# A nanobody against an L7Ae-family protein

The target was a ribosomal protein L7Ae/L30e/S12e/Gadd45 domain-containing protein from a Clostridiales bacterium. Its binding site was mostly helical, with a hydrophobic centre and a polar, positively charged rim.

The target sequence: MNDQKVKGMIGLAVRARQAAAGSDACRILIRSGECGVLLIDSGTADNTRKKAEEMCERTGTPRRILPEGLIEAATGKSNMILGIRKGSFAEQILKESMNEE

The starting binder, a 121-residue nanobody: EVQLVESGGGLVQPGGSLRLSCAASGSISGIFFMAWYRQAPGKGRELVAGIFSNGGTYYADSVKGRFTISRDNAKNTLYLQMNSLRPEDTAVYYCAFYLFGSESEENEEYWGQGTLVTVSS

The two are predicted to dock like this:
């Protein structure tokens, strides 16, 4: 994963109003079926991370664990969780944040 | 040094069409997103359409089905075909290229100076 590319893609998604920040907004986006990827800061507290991962598993929503501070650097906000709406921005972020298997 | 120059703006009647062009001067590499933004008087700037280096596209809901973003094979010229224009499309249109930074450098954005589109009877 290239951090600069992922940061850039997130910033573009936020400016395009394709992002939901924080646990409540992300939950709404996921439950509506409109979340294309959930982004989780690696420094997120275990309980919060596990809840987010459980939501993603139940709904089939892709998720990515990102390096500590990357979401904040991209958004200018301290949110630890960011949901990206289904569409081109989510697809590009998924591609650029994919780990080798 | 990279400069972006928009062209193709003008006055058009409702229902008309315009094609905007944006040409980059200078040597450019590392482009991952190219986009058209617009800003109406007294409003914030909004993303209208974008195209990723791999061909994926984005359109704002307000222009979906009416506007088409494209680029040439050289990847240095960006186009916006605007059909079925409405008075609410009146704005200054800006092109922007977004480039990944190398190693220790930040990602970069380049912006044109804008081209005015007026849709009025």
């Amino acid at each position: 994963m290239n951090d600069q590319k992922v940061k850039g893609m997130i910033g573009l998604a936020v400016r395009a109003r394709q992002a939901a920040a924080g646990s409540d907004a992300c939950r709404i986006l996921i439950r509506s079926g409109e979340c294309g990827v959930l982004l989780i800061d690696s420094g997120t507290a275990d309980n919060t991370r596990k809840k987010a991962e459980e939501m993603c598993e139940r709904t089939g929503t892709p998720r990515r664990i990102l390096p500590e501070g990357l979401i904040e650097a991209a958004t200018g906000k301290s949110n630890m969780i960011l949901g990206i709406r289904k569409g081109s921005f989510a697809e590009q972020i998924l591609k650029e944040s994919m780990n080798e298997e | 040094e990279v400069q972006l120059v928009e062209s193709g703006g003008g006055l058009v009647q409702p229902g008309g069409s315009l094609r905007l062009s944006c040409a980059a001067s200078g040597s450019i590499s590392g482009i991952f997103f190219m986009a058209w933004y617009r800003q109406a008087p007294g409003k914030g700037r909004e993303l209208v359409a974008g195209i990723f280096s791999n061909g994926g596209t984005y359109y704002a809901d307000s222009v979906k089905g009416r506007f088409t973003i494209s680029r040439d094979n050289a990847k240095n010229t960006l186009y916006l075909q605007m059909n079925s224009l409405r008075p609410e499309d009146t704005a200054v249109y800006y092109c922007a290229f977004y480039l990944f930074g190398s190693e220790s450098e930040e990602n970069e954005e380049y912006w044109g100076q804008g081209t005015l589109v007026t849709v009025s009877s």

All the structures and outcomes here were computed, and none was measured in a laboratory. Residues are numbered sequentially along each chain, not by an antibody scheme.

At the start, binder F32 lay against target M9, binder F33 and Y98 against L12, and binder F33, L47, F52 and Y58 around F89. In CDR2, N54 hydrogen-bonded to target Q92, and T57 made a backbone hydrogen bond to target S88. In CDR3, F100 met target K5 and N107 met Q4, while E106 and E109 formed salt bridges with target K7 and R15.

Each step added mutations to the best design so far, which I'll call the reference, and was judged against it.

## CDR2 and the hydrophobic centre

We began with F32M/Y58R, which ranked worse than the starting design. The nanobody took a different pose. Binder residue 32 left target M9 for A20, A25, I28 and L29, and residue 58 left Q18 and F89 to lie against target R31, positive charge beside positive charge. One or both aromatic rings may have helped to hold the original pose.

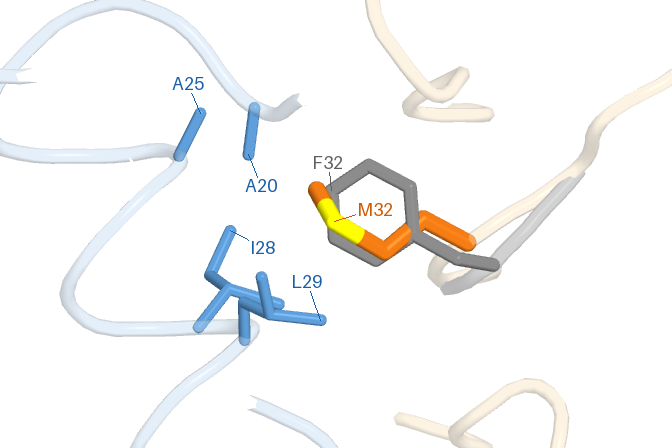
F32M, with the old binder laid onto the new pose, showing the old side chain in gray, the new one in orange and target A20, A25, I28 and L29 in blue. Throughout, dashed lines are the polar contacts of just the one model drawn; the text counts only contacts that most of the models share.

Next came N54S/Y58F, a predicted gain. The shorter serine kept the hydrogen bond to target Q92. The phenylalanine retained the tyrosine's contacts with target Q18 and F89 and added A16. A ring without a hydroxyl may have suited this largely nonpolar spot, although either mutation could have been responsible. Both went into the new reference.

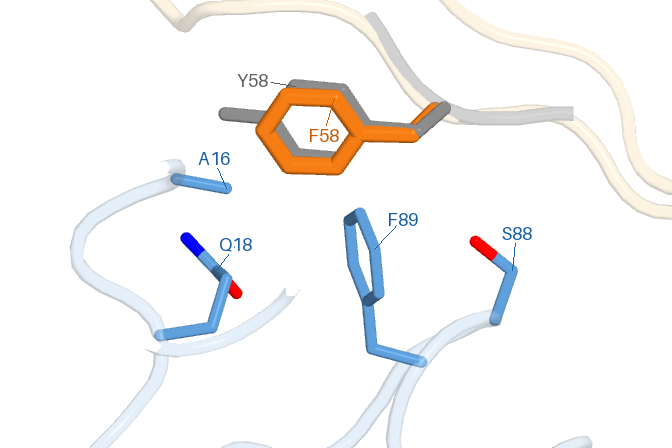
Y58F beside target A16, Q18, S88 and F89.

With T57S/F58E, the design was predicted to bind far more weakly. In the reference, T57 made its backbone bond to target S88 and F58 covered A16, Q18 and F89, but the variant could not be placed reliably. Putting a carboxylate against nonpolar side chains was a plausible cost, though the threonine's methyl group had gone too.

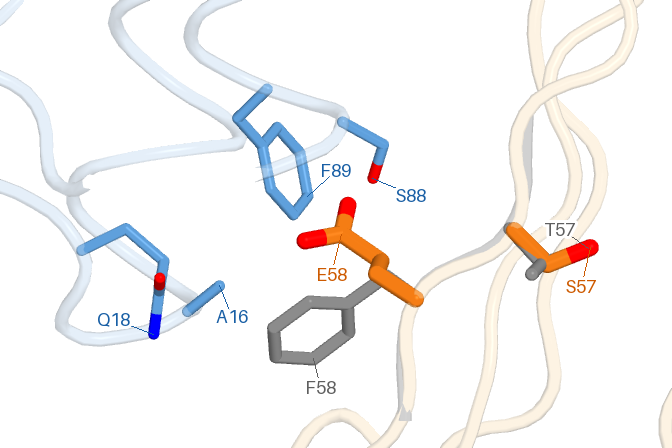
T57S/F58E, with the variant laid onto the earlier design's pose, near target A16, Q18, S88 and F89.

G56A/Y98F made the modelled interaction stronger and became the reference. Binder residue 56 went from grazing target S88 to grazing Q92, and the ring at 98 stayed on target L12. Elsewhere, binder F32 picked up target K5, while F58 let go of A16. Phenylalanine is a natural partner for leucine, but these small shifts did not reveal which mutation helped.

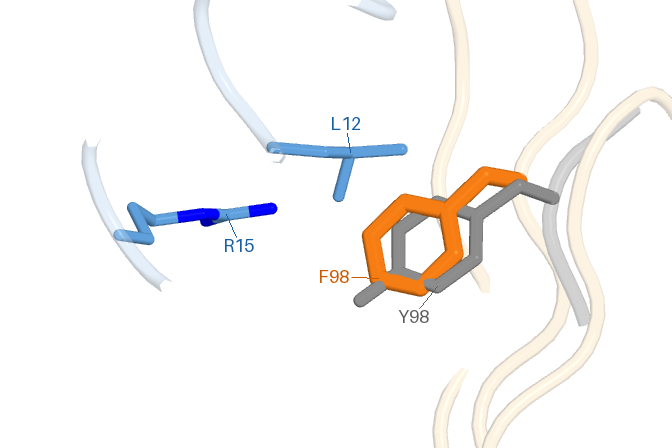
Y98F with target L12 and R15.

## CDR3 and the charged rim

The S102H/N107S step brought a predicted loss. Binder N107 had rested on target Q4 and hydrogen-bonded to its backbone, and S102 had brushed the same residue. Neither replacement held a steady contact. The salt bridge from binder E106 to K7 also disappeared, as did the contact of binder F32 with K5. Serine was perhaps too short to anchor the loop as asparagine had.

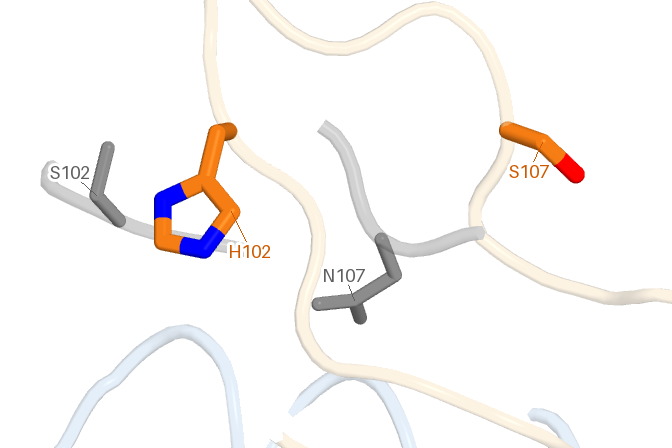
S102H/N107S, with the old binder laid onto the new pose and no target residue near enough to draw.

N107Q/E109H ranked far worse. No trustworthy pose emerged, so we could reason only from the old contacts, binder N107 with target Q4 and binder E109 with R15. Glutamine carries its amide one carbon farther out, and a mostly neutral histidine is a poor substitute in a salt bridge with arginine. Either change could have loosened CDR3.

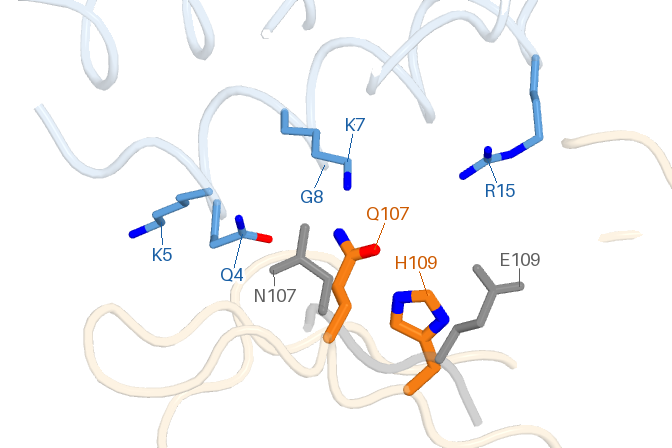
N107Q/E109H with target Q4, K5, K7, G8 and R15.

## Around target L12, F89 and Q92

For F58R/S102G, the predicted loss was large. The pose changed, taking binder residue 58 from target Q18 and F89 to the like-charged R31. Residue 102, formerly at the edge of target Q4, now skimmed V14, R17 and K77. Both variants with arginine at 58 had therefore moved, which suggested that the surface around F89 accommodated it poorly.

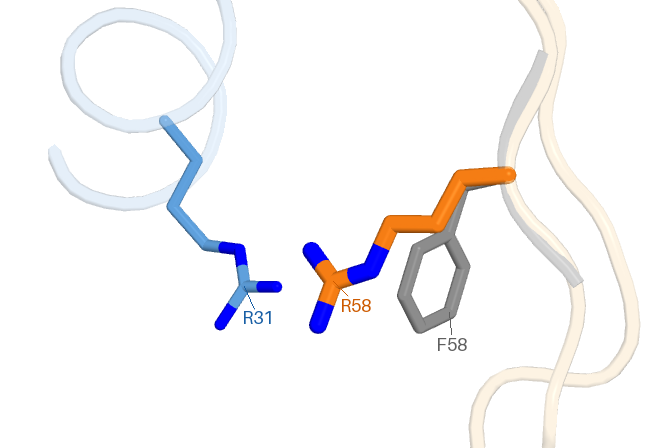
F58R and target R31, with the old binder laid onto the new pose.

After T57G/F98I, the modelled interaction got much weaker. Glycine preserved the backbone bond to target S88, which needs no side chain, but isoleucine hardly reached L12, where the ring had sat. Binder F100 moved onto target G8, M9 and L12, while binder F32 lost G8 and L12, and E106 lost its salt bridge. The smaller, branched residue at 98 may have unsettled the centre, although added flexibility at 57 could also have contributed.

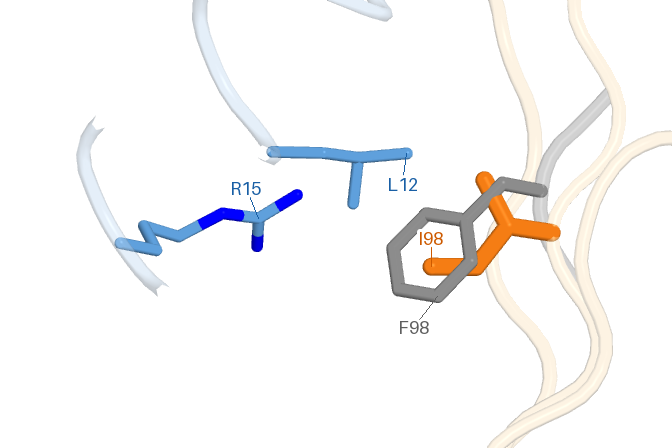
F98I with target L12 and R15.

S54P/A56G ranked worse than the reference. Proline has no hydroxyl, and the hydrogen bond to target Q92 now came from the backbone at 54. Glycine at 56, like alanine, only brushed Q92, and binder F32 lost target K5. Both mutations change which shapes a backbone can adopt, so the CDR2 turn may have fitted less well.

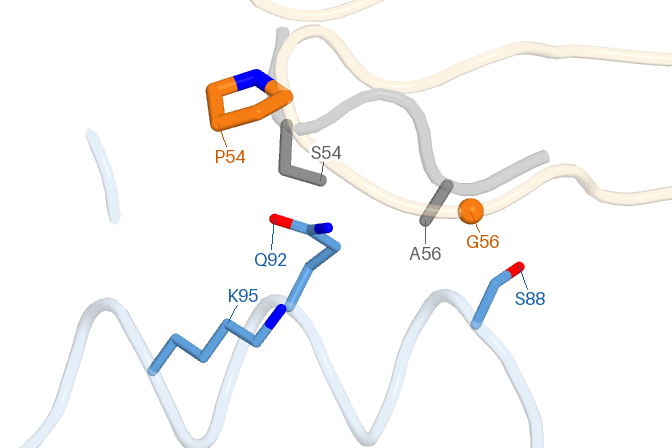
S54P/A56G near target S88, Q92 and K95.

Then came F33L/S102Y, predicted to bind much more weakly. Binder F33 had spanned target L12 and F89, whereas leucine reached only L12. At 102, a faint contact with target Q4 gave way to no stable one. Leucine is hydrophobic too, but bridging the two helices may have required the breadth of a ring.

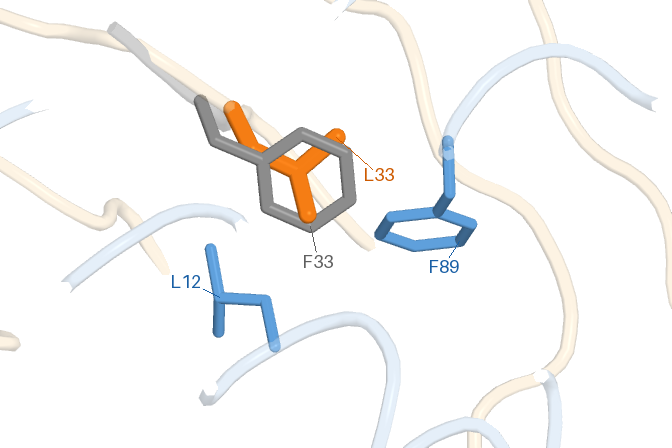
F33L with target L12 and F89.

S53T/S54A weakened the modelled interaction. Binder residue 53 lost its light touch on target K5, and binder F32 also came away from that lysine. Alanine at 54 remained just within reach of target Q92 but made no hydrogen bond. That missing bond was a reasonable explanation, though the extra bulk at 53 could not be ruled out.

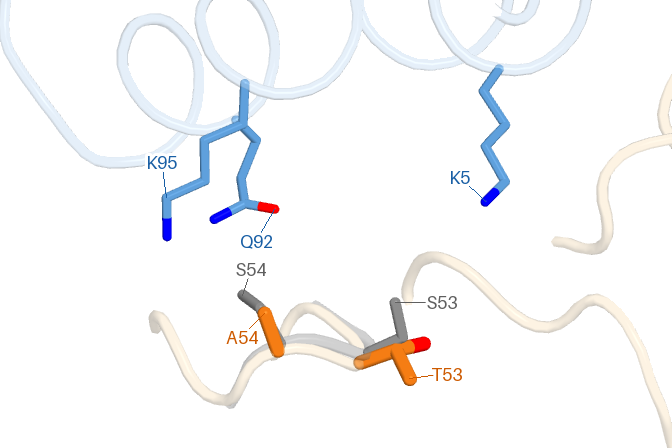
S53T/S54A near target K5, Q92 and K95.

## CDR3 and the target's N-terminal end

With S102Y/E105L, the nanobody was predicted to bind more tightly, and both mutations were carried forward. Binder E105 had only grazed target Q4, whereas L105 made a backbone hydrogen bond to it. Y102 had no lasting contact, giving up the serine's slight touch on Q4. Binder A56 also settled onto target Q92, and F100 onto N2.

Because the new bond used the backbone, any benefit from leucine was probably indirect, perhaps through the loop's shape. And since tyrosine at 102 was tolerated here, F33L became the likelier cause of the earlier F33L/S102Y loss.

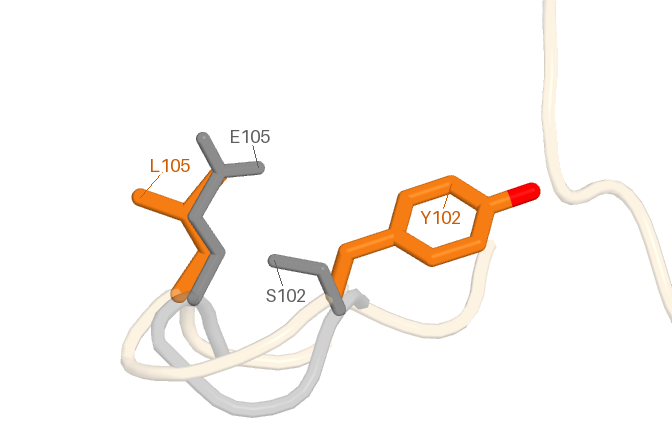
S102Y/E105L, with no target residue close enough to be shown.

F100G/N107W produced a large predicted loss against this new reference. Binder F100 had lain on target N2 and K5, and glycine offered nothing in its place. Tryptophan at 107 found target G8 and L12 but gave up the asparagine's hold on Q4, while binder A56 lost its packing on Q92. The new hydrophobic contacts apparently did not make up for what was removed.

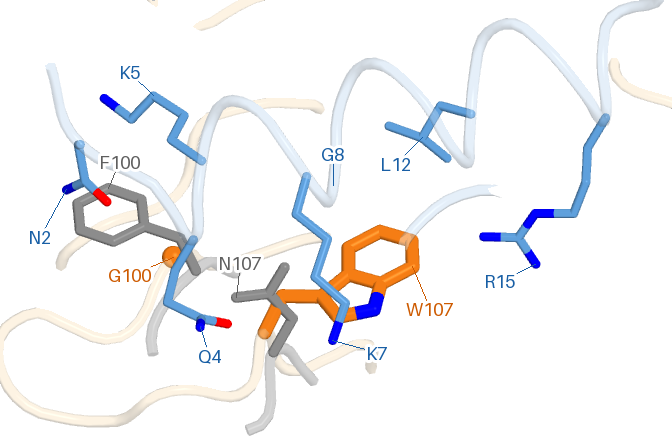
F100G/N107W among target N2, Q4, K5, K7, G8, L12 and R15.

## The binder's central rings and their neighbours

The F58L/F98W variant ranked far worse. The phenylalanines had covered target Q18 and F89 from position 58 and L12 from position 98, and without them no dependable pose was found. Leucine may have been too small for one site, or tryptophan too large for the other.

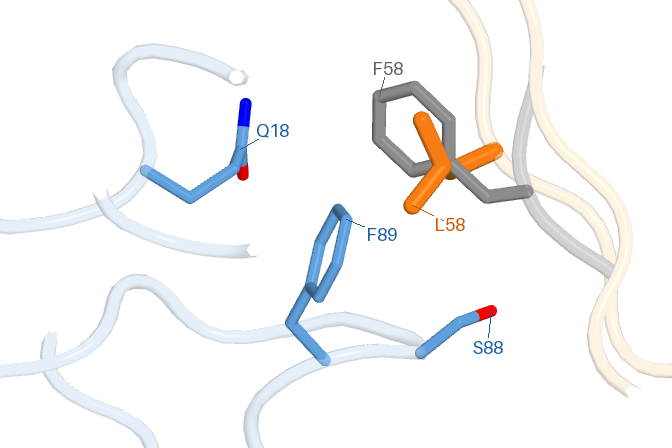
F58L with target Q18, S88 and F89.

F52W/A56Q was predicted to bind more weakly. Tryptophan kept the phenylalanine's contacts with target M9, F89 and Q92, and traded packing on S88 for a hydrogen bond. Where alanine had leaned on target Q92, glutamine lay against S88 and hydrogen-bonded to E91 and Q92. However, binder F33 lost F89, T57 lost its bond to S88, and F58 lost Q18. The larger side chains seemed to gain their bonds at their neighbours' expense.

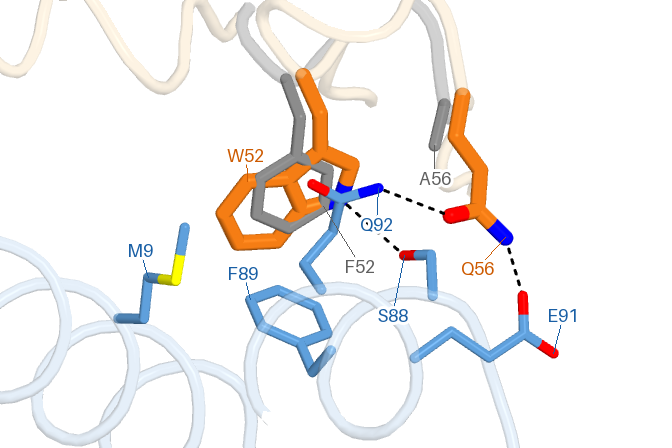
F52W/A56Q with target M9, S88, F89, E91 and Q92.

With F98L/N107P, the modelled interaction became far weaker. The variant's placement was too uncertain for its contacts to be read. Leucine removed the ring that had covered target L12, while proline constrained CDR3 and removed the asparagine bonded to the backbone of target Q4. Either could have accounted for the loss.

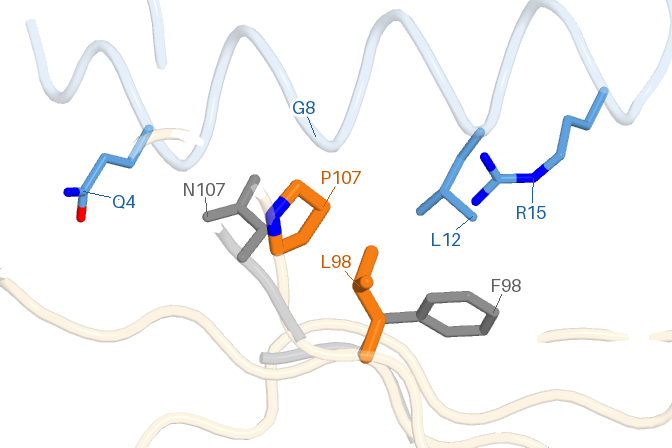
F98L/N107P with target Q4, G8, L12 and R15.

## The interface as a whole

The best design overall carried N54S/G56A/Y58F/Y98F/S102Y/E105L. It ranked far better than the start, and its interface was predicted with confidence.

Its sequence: EVQLVESGGGLVQPGGSLRLSCAASGSISGIFFMAWYRQAPGKGRELVAGIFSSGATFYADSVKGRFTISRDNAKNTLYLQMNSLRPEDTAVYYCAFFLFGYESLENEEYWGQGTLVTVSS

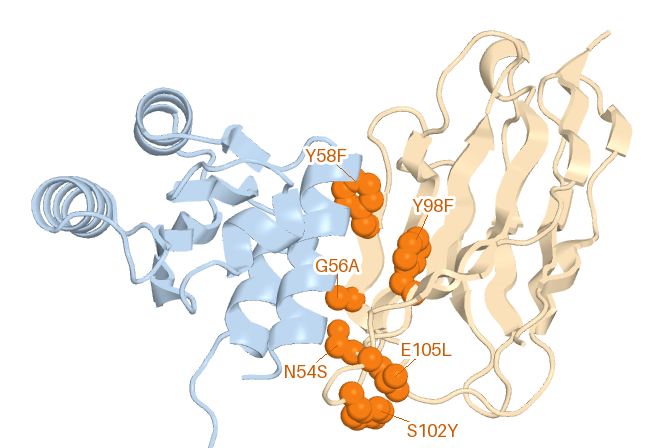
The whole final complex, with the target in pale blue, the binder in pale orange and side chains that differ from the start as orange spheres.

So what did this target want from a binder? At the centre, the predictions favored phenylalanines at binder positions 32, 33, 52, 58 and 98, which covered target M9, L12 and F89 together with framework L47. Beside them, they favored a compact CDR2, with S54 hydrogen-bonding to target Q92, a small A56 resting against it, and the backbone of T57 bonding to S88.

Along the rim, the favored CDR3 placed F100 on target N2 and K5, held Q4 through N107 and the backbone of L105, and paired acidic E106 and E109 with target K7 and R15.

The predictions went against designs with a charge at 58, smaller side chains in place of the rings, tryptophan at 52 or 98, or replacements for N107 or E109. Because mutations came in pairs, these lessons about single positions remained inferences. On the whole, the predictions favored modest changes that kept the aromatic centre and its polar anchors in place together.